Q: The target is an anti-sigma factor antagonist.

Target sequence: MELSSKTEDQVRIVTVKDTRIDAAVAIEFKDAMRAATDDGPDLVVLDLAAVGFIDSSGLGAIVAAMKHLAPQRKLALAGLTPPVDKVFRLTRMDSVFSLYPTLDDARSALAT

Starting binder: SYEEAVIAAVIEIARNPDDLDAVIVFLRRFLKEIESDDDDPISRSIIRYLRAYIRELEKVKEEQ

Predicted starting complex, target first:
């Protein structure tokens, strides 16, 4: 499981490099998220544009990442591909997270 | 409210009935993931929602 991160305009942008977040990598994803957000600004964006598949363990790991950052730090999601977007819609996790169609949309909404 | 969210989710699935069994299986697995480490308000809210949602979908499945 590979993540990259950078800080831009008081936002930590974490990019998932892998195409899947599933049971095989869920623990590794949680650990990598903690390392990528150990410090930095309160606003964190998870860029999911490369991710084409997520299962129940992967979704649980994203919830765990949000819980770990809460309440001080906020997690937003950006760039959900059609299969991943369907998972969020059908589970109604689209009501739990701040979702943005693209990373650029997230940047625009979070810029002050 | 989570009741409104459950109603909206059931309506969406009714438009795509081929997804019903797969969604129920996914939700049960997701519920188990959240339950394994729960004692915070976020987890409790998601668990309450998921249980209600699964119950309503199972009713729809039984009526088919």
């Amino acid at each position: 499981m590979e993540l990259s991160s950078k800080t831009e305009d008081q936002v930590r942008i974490v990019t998932v490099k892998d195409t899947r977040i599933d049971a095989a990598v869920a623990i590794e994803f949680k650990d990598a998220m903690r390392a990528a957000t150990d410090d930095g600004p309160d606003l964190v964006v998870l860029d999911l544009a490369a991710v084409g598949f997520i299962d129940s363990s992967g979704l649980g790991a994203i919830v765990a990442a949000m819980k770990h950052l809460a309440p001080q730090r906020k997690l937003a999601l950006a760039g959900l591909t059609p299969p991943v977007d369907k998972v969020f819609r059908l589970t109604r996790m689209d009501s739990v997270f701040s979702l943005y169609p693209t990373l650029d949309d997230a940047r625009s909404a979070l810029a002050t | 409210s989570y009741e409104e969210a459950v109603i909206a989710a059931v309506i969406e699935i009714a438009r795509n009935p081929d997804d019903l069994d797969a969604v129920i299986v996914f939700l049960r697995r997701f519920l188990k993931e959240i339950e394994s480490d729960d004692d915070d308000p976020i987890s409790r809210s998601i668990i309450r929602y998921l249980r209600a949602y699964i119950r309503e979908l199972e009713k729809v499945k039984e009526e088919q």

A: All structures and effects on binding here are computed, reflecting how a prediction rates the interface rather than any measurement.

Q: The first candidate carries p.Arg55Lys in the binder's third helix. What happens?

A: The swap is predicted to be neutral. Neither positively charged side chain keeps steady contact with the target, so the starting design remains the reference.

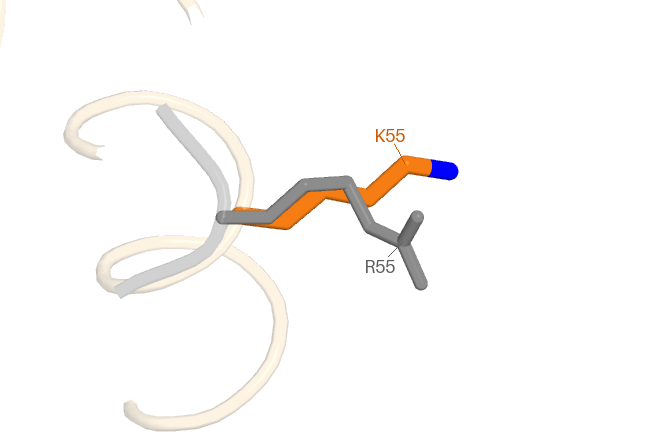
p.Arg55Lys has no target residue nearby; close-ups show old side chains gray, new ones orange and target residues blue. Only one of the repeated predictions is pictured each time, with dashes for its possible hydrogen bonds; some don't hold up in repeat predictions, and the text doesn't count them.

Q: What about p.Phe26Asn, in the second helix?

A: It is predicted to be strongly deleterious. Phe26 nestles against the target's Asp55, Ser56, Leu59, Val87 and Thr91, whereas the variant has no reliable placement. A small polar amide probably cannot fill this partly hydrophobic site.

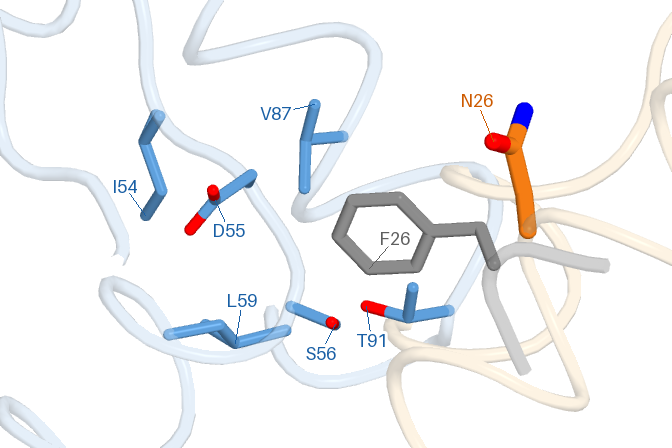
p.Phe26Asn, overlaid on the reference pose, beside target Leu59, Val87 and Thr91.

Q: And p.Tyr49Phe, in the third helix?

A: This is predicted to improve binding, and becomes the reference. Tyr49 hydrogen-bonds to the backbone of target Thr91 and touches Arg92 and Met93; Phe49 keeps only the Arg92 contact. Lost contacts do not explain a gain, though the hydroxyl may cost more to bury than its bond repays.

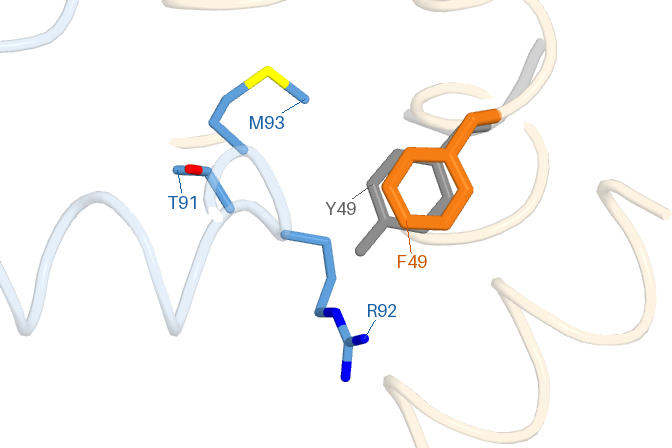
p.Tyr49Phe with target Thr91, Arg92 and Met93.

Q: What does p.Glu12Asp do in the first helix?

A: Its predicted effect is neutral. In this background neither acid engages the target steadily. Binder Tyr53 stops resting against target Thr91, at no evident cost, and the reference stays.

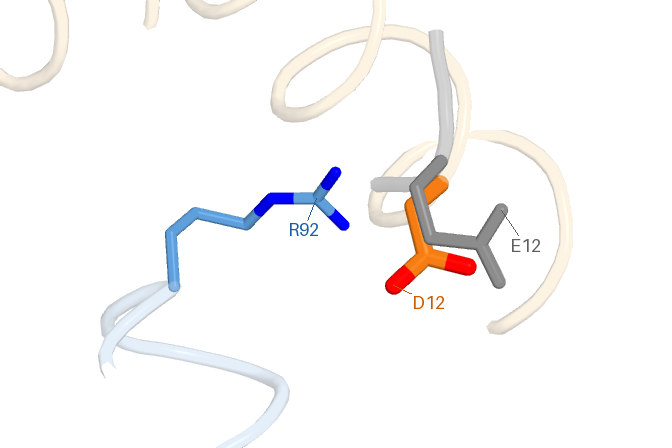
p.Glu12Asp near target Arg92.

Q: Next come p.Tyr2Met in the first helix, p.Val23Thr and p.Leu31Val in the second, and p.Leu57Ala in the third.

A: The candidate is predicted to bind more tightly, and all four swaps carry forward. Thr23 settles against target Leu90, which Val23 only grazes; the other positions make no lasting contact before or after. Binder Asp19 gains a salt bridge to target Lys86, while binder Ile34 leaves target Val63. No single swap can be credited.

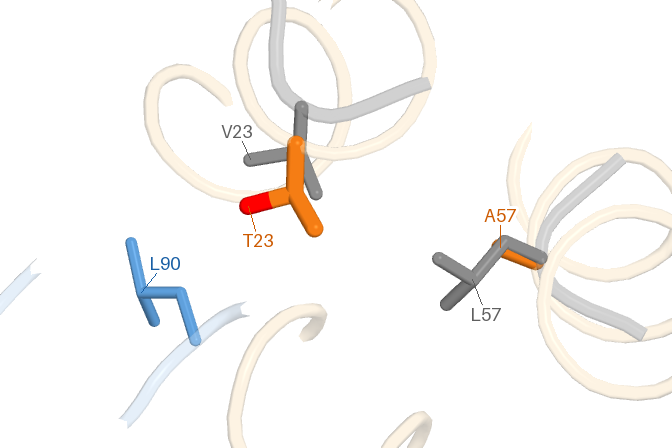
p.Val23Thr and p.Leu57Ala, with target Leu90.

Q: What if p.Glu12Asp returns with p.Asp19Leu, in the second helix?

A: The pair is predicted to be beneficial and becomes the reference. Position 12, now engaged, moves its salt bridge from target Arg89 to Arg92, and binder Ala8 gains a backbone hydrogen bond to Arg92. Position 19 trades its bridge to target Lys86 for hydrophobic contact with Leu90. Asp12 alone is neutral in the earlier background, which hints at Leu19, but the two may cooperate.

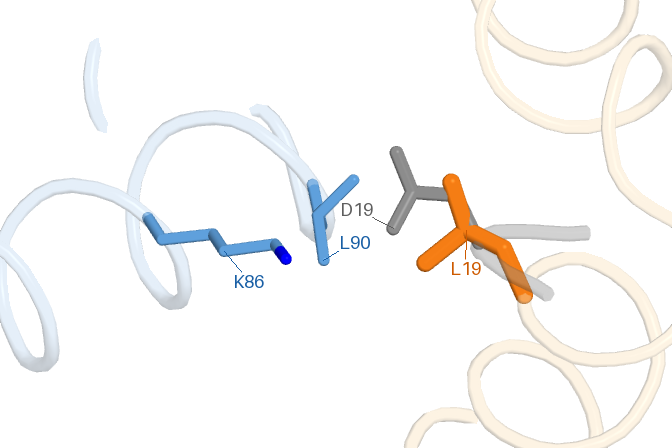
p.Asp19Leu with target Lys86 and Leu90.

Q: How about p.Glu33Ala in the second helix with p.Ile46Met in the third?

A: Together they are predicted to be neutral, so neither is kept. Ala33 loses the glutamate's hydrogen bond to target Ser57 and only skims the surface. Ile46 touches target Met93, while the longer methionine also reaches Val63 and Val96. Loss and gain may cancel.

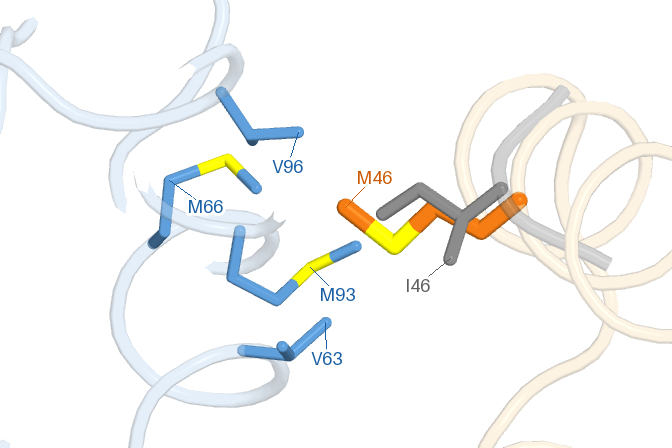
p.Ile46Met among target Val63, Met66, Met93 and Val96.

Q: Consider p.Phe30Tyr and p.Glu33Tyr in the second helix, with p.Ile42Leu and p.Phe49Tyr in the third.

A: The predicted effect is strongly negative, with no dependable docking arrangement. In the reference, Phe30 sits against target Leu59, Gly60, Val63 and Met93, while Glu33, Ile42 and Phe49 meet Ser57, Lys67 and Arg92, respectively. A hydroxyl may suit Phe30's greasy surroundings poorly, but the set also reverses the favorable swap at 49.

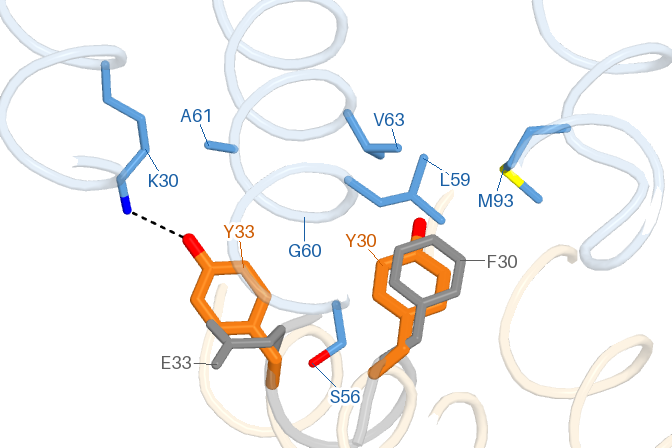
p.Phe30Tyr and p.Glu33Tyr near target Ser56, Leu59, Gly60, Val63 and Met93.

Q: What of p.Phe26Tyr, p.Glu33Asp, p.Ser43Arg and p.Phe49Val?

A: They are predicted to impair binding severely, leaving the binder's position uncertain. Both altered phenylalanines contact the target in the reference, and Glu33 bonds to its Ser57. Ser43, in the third helix, hydrogen-bonds to target Lys67, which an arginine might repel. The contributions cannot be separated.

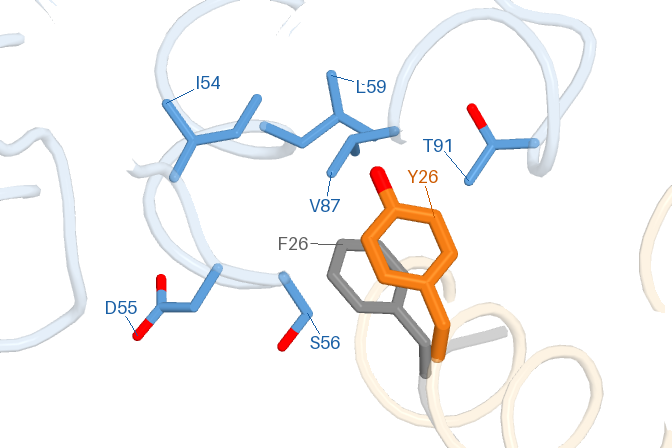
p.Phe26Tyr, overlaid on the reference pose, near target Asp55, Leu59 and Val87.

Q: And p.Ala9Ser in the first helix, p.Leu27Trp and p.Arg29Glu in the second, plus p.Ile46Lys?

A: This candidate is predicted to bind far more weakly, and no convincing complex emerges. The original Ala9, Leu27 and Ile46 lie against target Arg92, Thr91 and Met93, respectively, while Arg29 brushes Ser56. Tryptophan's bulk or a lysine charge beside Met93 could be responsible.

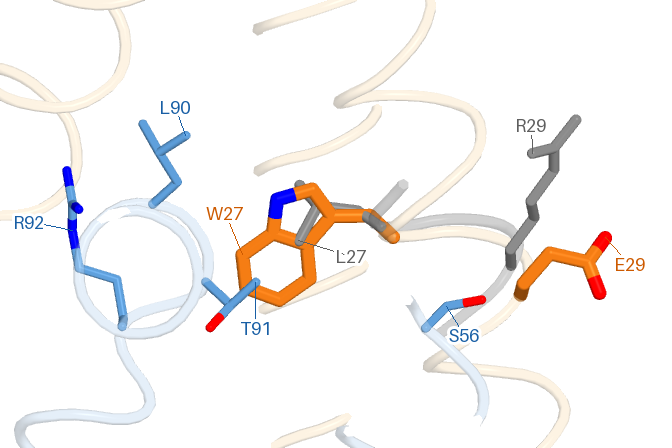
p.Leu27Trp and p.Arg29Glu with target Ser56, Leu90, Thr91 and Arg92.

Q: What does p.Phe26Arg do alone?

A: It is predicted to be strongly deleterious, and the binder cannot be placed with confidence. Arginine is large, but its flexible, charged chain is presumably a poor substitute for a ring against target Leu59 and Val87.

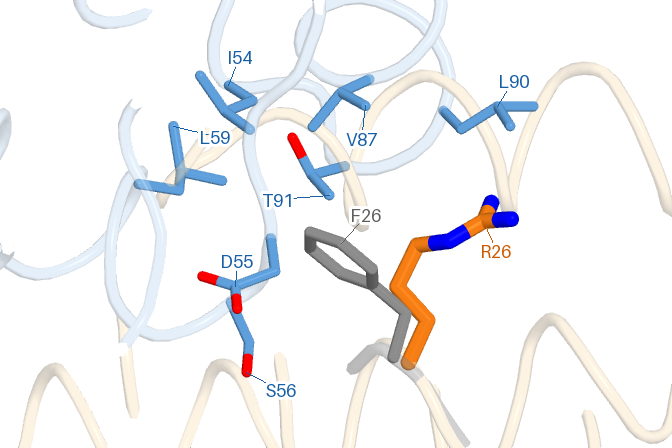
p.Phe26Arg, overlaid on the reference pose, by target Leu59, Val87 and Leu90.

Q: And the hydrophobic swaps p.Phe26Ile and p.Ile46Val?

A: They are predicted to impair binding. Ile26 only grazes target Ser56 and Thr91, losing the ring's other contacts, while Val46 still meets Met93. Binder Phe30 picks up target Thr91, but Ala8 loses its bond to Arg92. This suggests that position 26 needs size and shape as well as hydrophobicity.

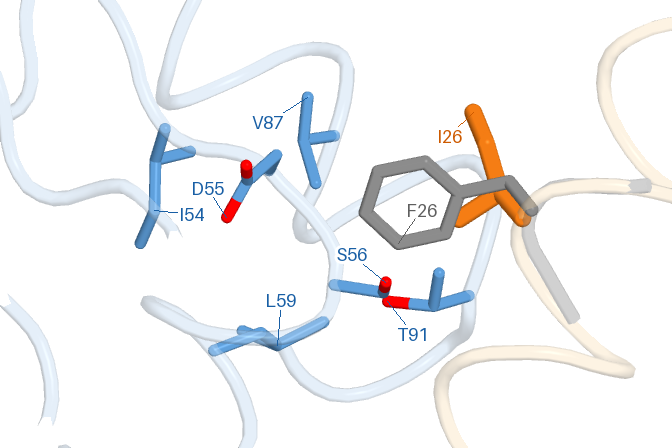
p.Phe26Ile with target Ser56, Leu59, Val87 and Thr91.

Q: Next are p.Ile13Val in the first helix, p.Glu33Val, p.Asp38Gly in the loop before the third helix, and p.Tyr53Phe within that helix.

A: The predicted effect is strongly negative. Hydrogen bonds to the target disappear: Glu33 to Ser57, Asp38's backbone bond to Lys67, and Tyr53 to the Leu90 backbone. Val33 rests on Ser57 and Gly60, but Gly38 and Phe53 make only glancing contact, and position 13 still just brushes Leu90. A new salt bridge from binder Asp37 to target Lys30 apparently cannot compensate.

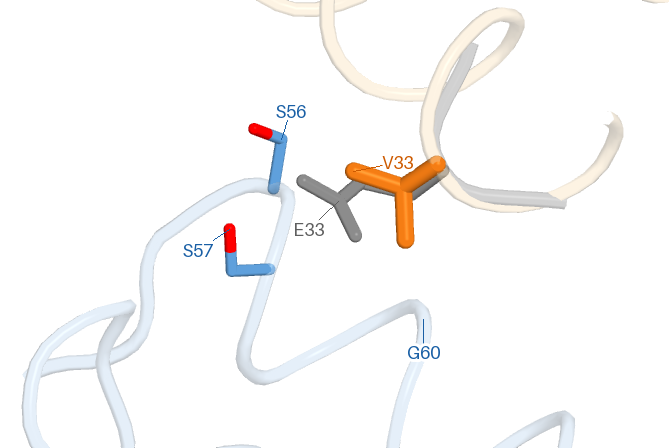
p.Glu33Val with target Ser56, Ser57 and Gly60.

Q: What about p.Phe26Asp, p.Arg29Phe and p.Ile46Lys, with p.Leu50Tyr in the third helix?

A: The set is predicted to be highly deleterious, with no trustworthy binding orientation. Arg29 and Leu50 only skirt target Ser56 and Thr91. Likelier causes are the charges replacing Phe26 and Ile46, which face target Leu59 and Met93, though neither is isolated.

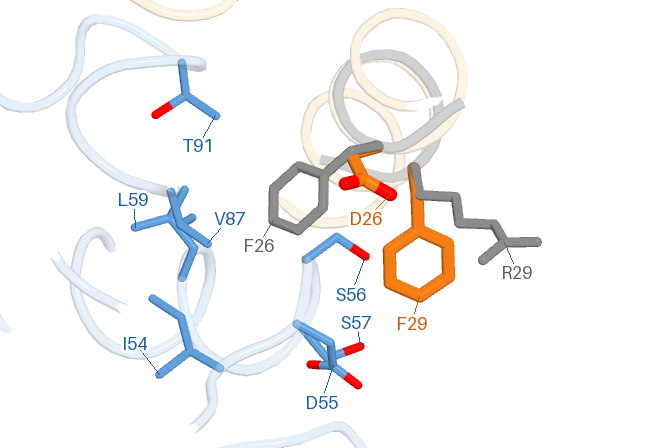
p.Phe26Asp and p.Arg29Phe, overlaid on the reference pose, near target Asp55, Ser56 and Leu59.

Q: How does p.Phe49Leu fare?

A: It is predicted to bind more weakly. Phe49 lies against target Arg92, whereas leucine makes only slight contact with Arg92 and Met93. Binder Ala8, Ala9 and Asp12 all lose Arg92, despite Tyr53 reaching it and Ile46 gaining target Val63 and Val96. The flat ring may help hold the arginine in place.

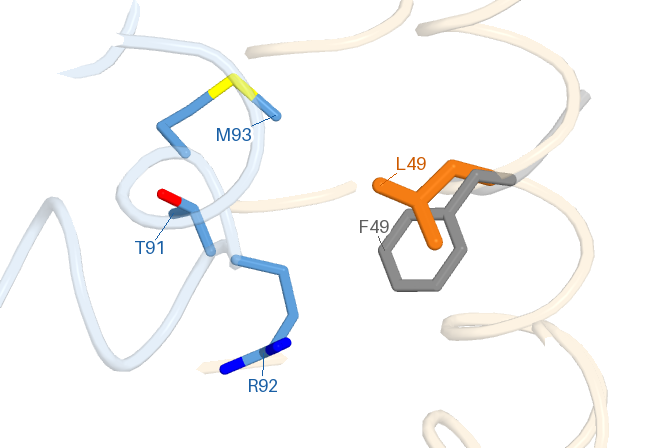
p.Phe49Leu with target Thr91, Arg92 and Met93.

Q: And p.Ala9Lys?

A: The predicted effect is negative. Ala9 fits against target Arg92; lysine instead hydrogen-bonds to the backbone of target Arg89, and binder Ala8 and Asp12 lose their bonds to Arg92. A long, positive side chain probably crowds or repels that arginine.

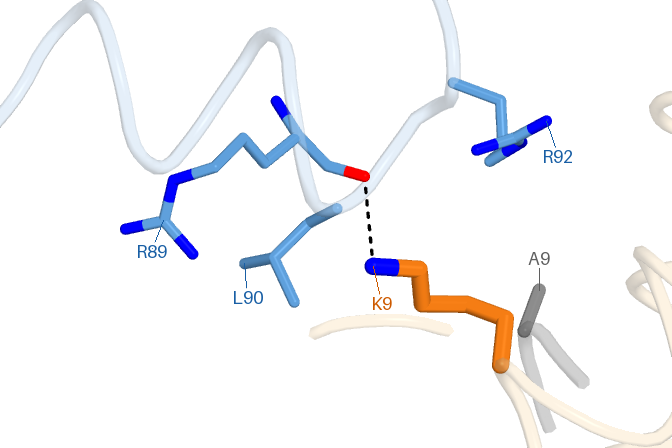
p.Ala9Lys with target Arg89, Leu90 and Arg92.

Q: What happens with p.Ala9Pro, p.Asp12Gln, p.Phe26Trp and p.Asp38Glu?

A: They are predicted to impair binding. Pro9, Trp26 and Glu38 keep their predecessors' contacts, but uncharged Gln12 loses the salt bridge to target Arg92. Binder Ala8 also releases Arg92, and Leu19 leaves target Leu90. Proline may distort the first helix, so tryptophan cannot be singled out.

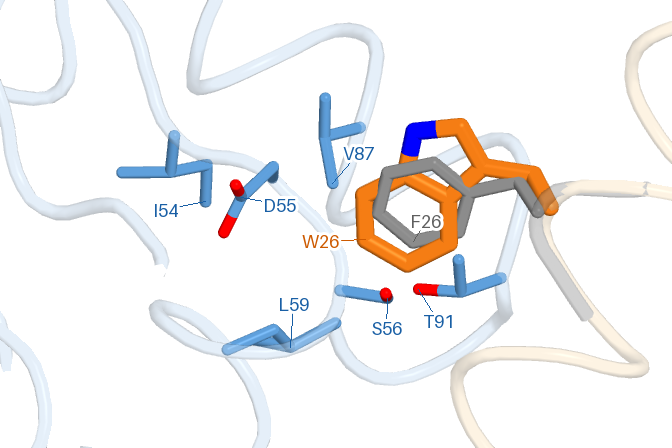
p.Phe26Trp with target Asp55, Ser56, Leu59, Val87 and Thr91.

Q: And p.Ile13Met, p.Phe26Ser, p.Arg29Asn and p.Leu50Phe?

A: The candidate is predicted to bind much more weakly and finds no settled position. Ile13, Arg29 and Leu50 touch the target only lightly in the reference. Losing Phe26's broad contact to a tiny polar serine is the likeliest cause, given the single swaps there.

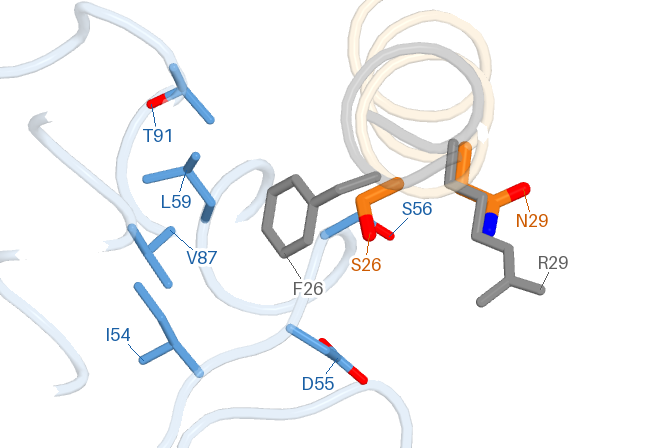
p.Phe26Ser and p.Arg29Asn, overlaid on the reference pose, near target Ser56, Leu59 and Val87.

Q: What about p.Phe26Tyr, p.Leu27Asn, p.Phe30Tyr and p.Glu33His, all in the second helix?

A: These are predicted to be strongly deleterious. New hydrogen bonds form: Tyr26 to the target backbone at Asp55 and Ser56, Asn27 to that of Leu90, and His33 to Ser56 as well as Ser57. Yet Tyr26 loses target Leu59, Tyr30 loses Gly60 and Val63, and binder Ala8 and Asp12 let go of Arg92. Added polar bonds seem a poor trade for snug hydrophobic contact.

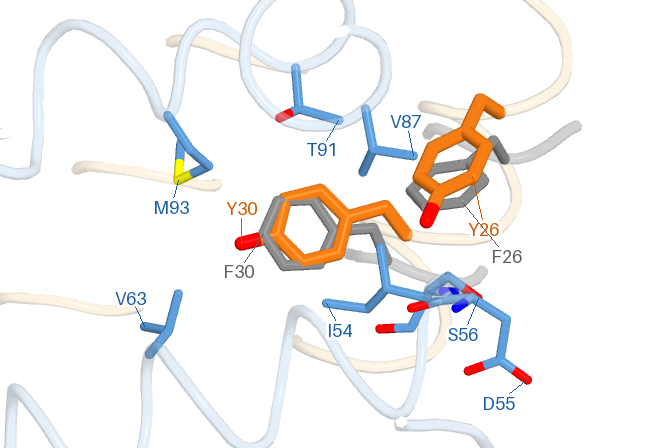
p.Phe26Tyr and p.Phe30Tyr with target Asp55, Ser56, Val63, Thr91 and Met93.

Q: Which design is best overall?

A: It combines p.Tyr2Met, p.Glu12Asp, p.Asp19Leu, p.Val23Thr, p.Leu31Val, p.Tyr49Phe and p.Leu57Ala. It is predicted to bind far more tightly than the start, with a confidently modelled interface.

Final binder: SMEEAVIAAVIDIARNPDLLDATIVFLRRFVKEIESDDDDPISRSIIRFLRAYIREAEKVKEEQ

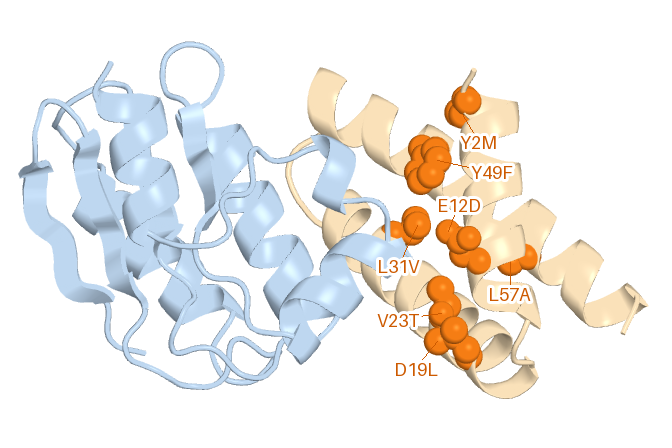
The final complex, with the target pale blue, the binder pale orange and side chains differing from the start as orange spheres.

Q: What does this target want from a binder?

A: The predictions favor a hydrophobic center: binder Phe26 against target Leu59, Val87 and Thr91, and Phe30 against Leu59, Gly60, Val63 and Met93. Nonpolar side chains at binder positions 19, 27 and 46 flank it, meeting target Leu90, Thr91 and Met93.

Around target Arg92, they favor a small residue at binder position 9, an aspartate at 12, and phenylalanine over tyrosine or leucine at 49. The best design also pairs target Lys67 with an acidic loop and Ser43, and bonds Glu33 to target Ser57 and Tyr53 to the Leu90 backbone, although these contacts are never tested singly.

The predictions argue against small, polar or charged side chains at 26 and lysine at 9. Less certainly, because other swaps accompany them, they also disfavor lysine at 46 and hydroxyls on the central rings.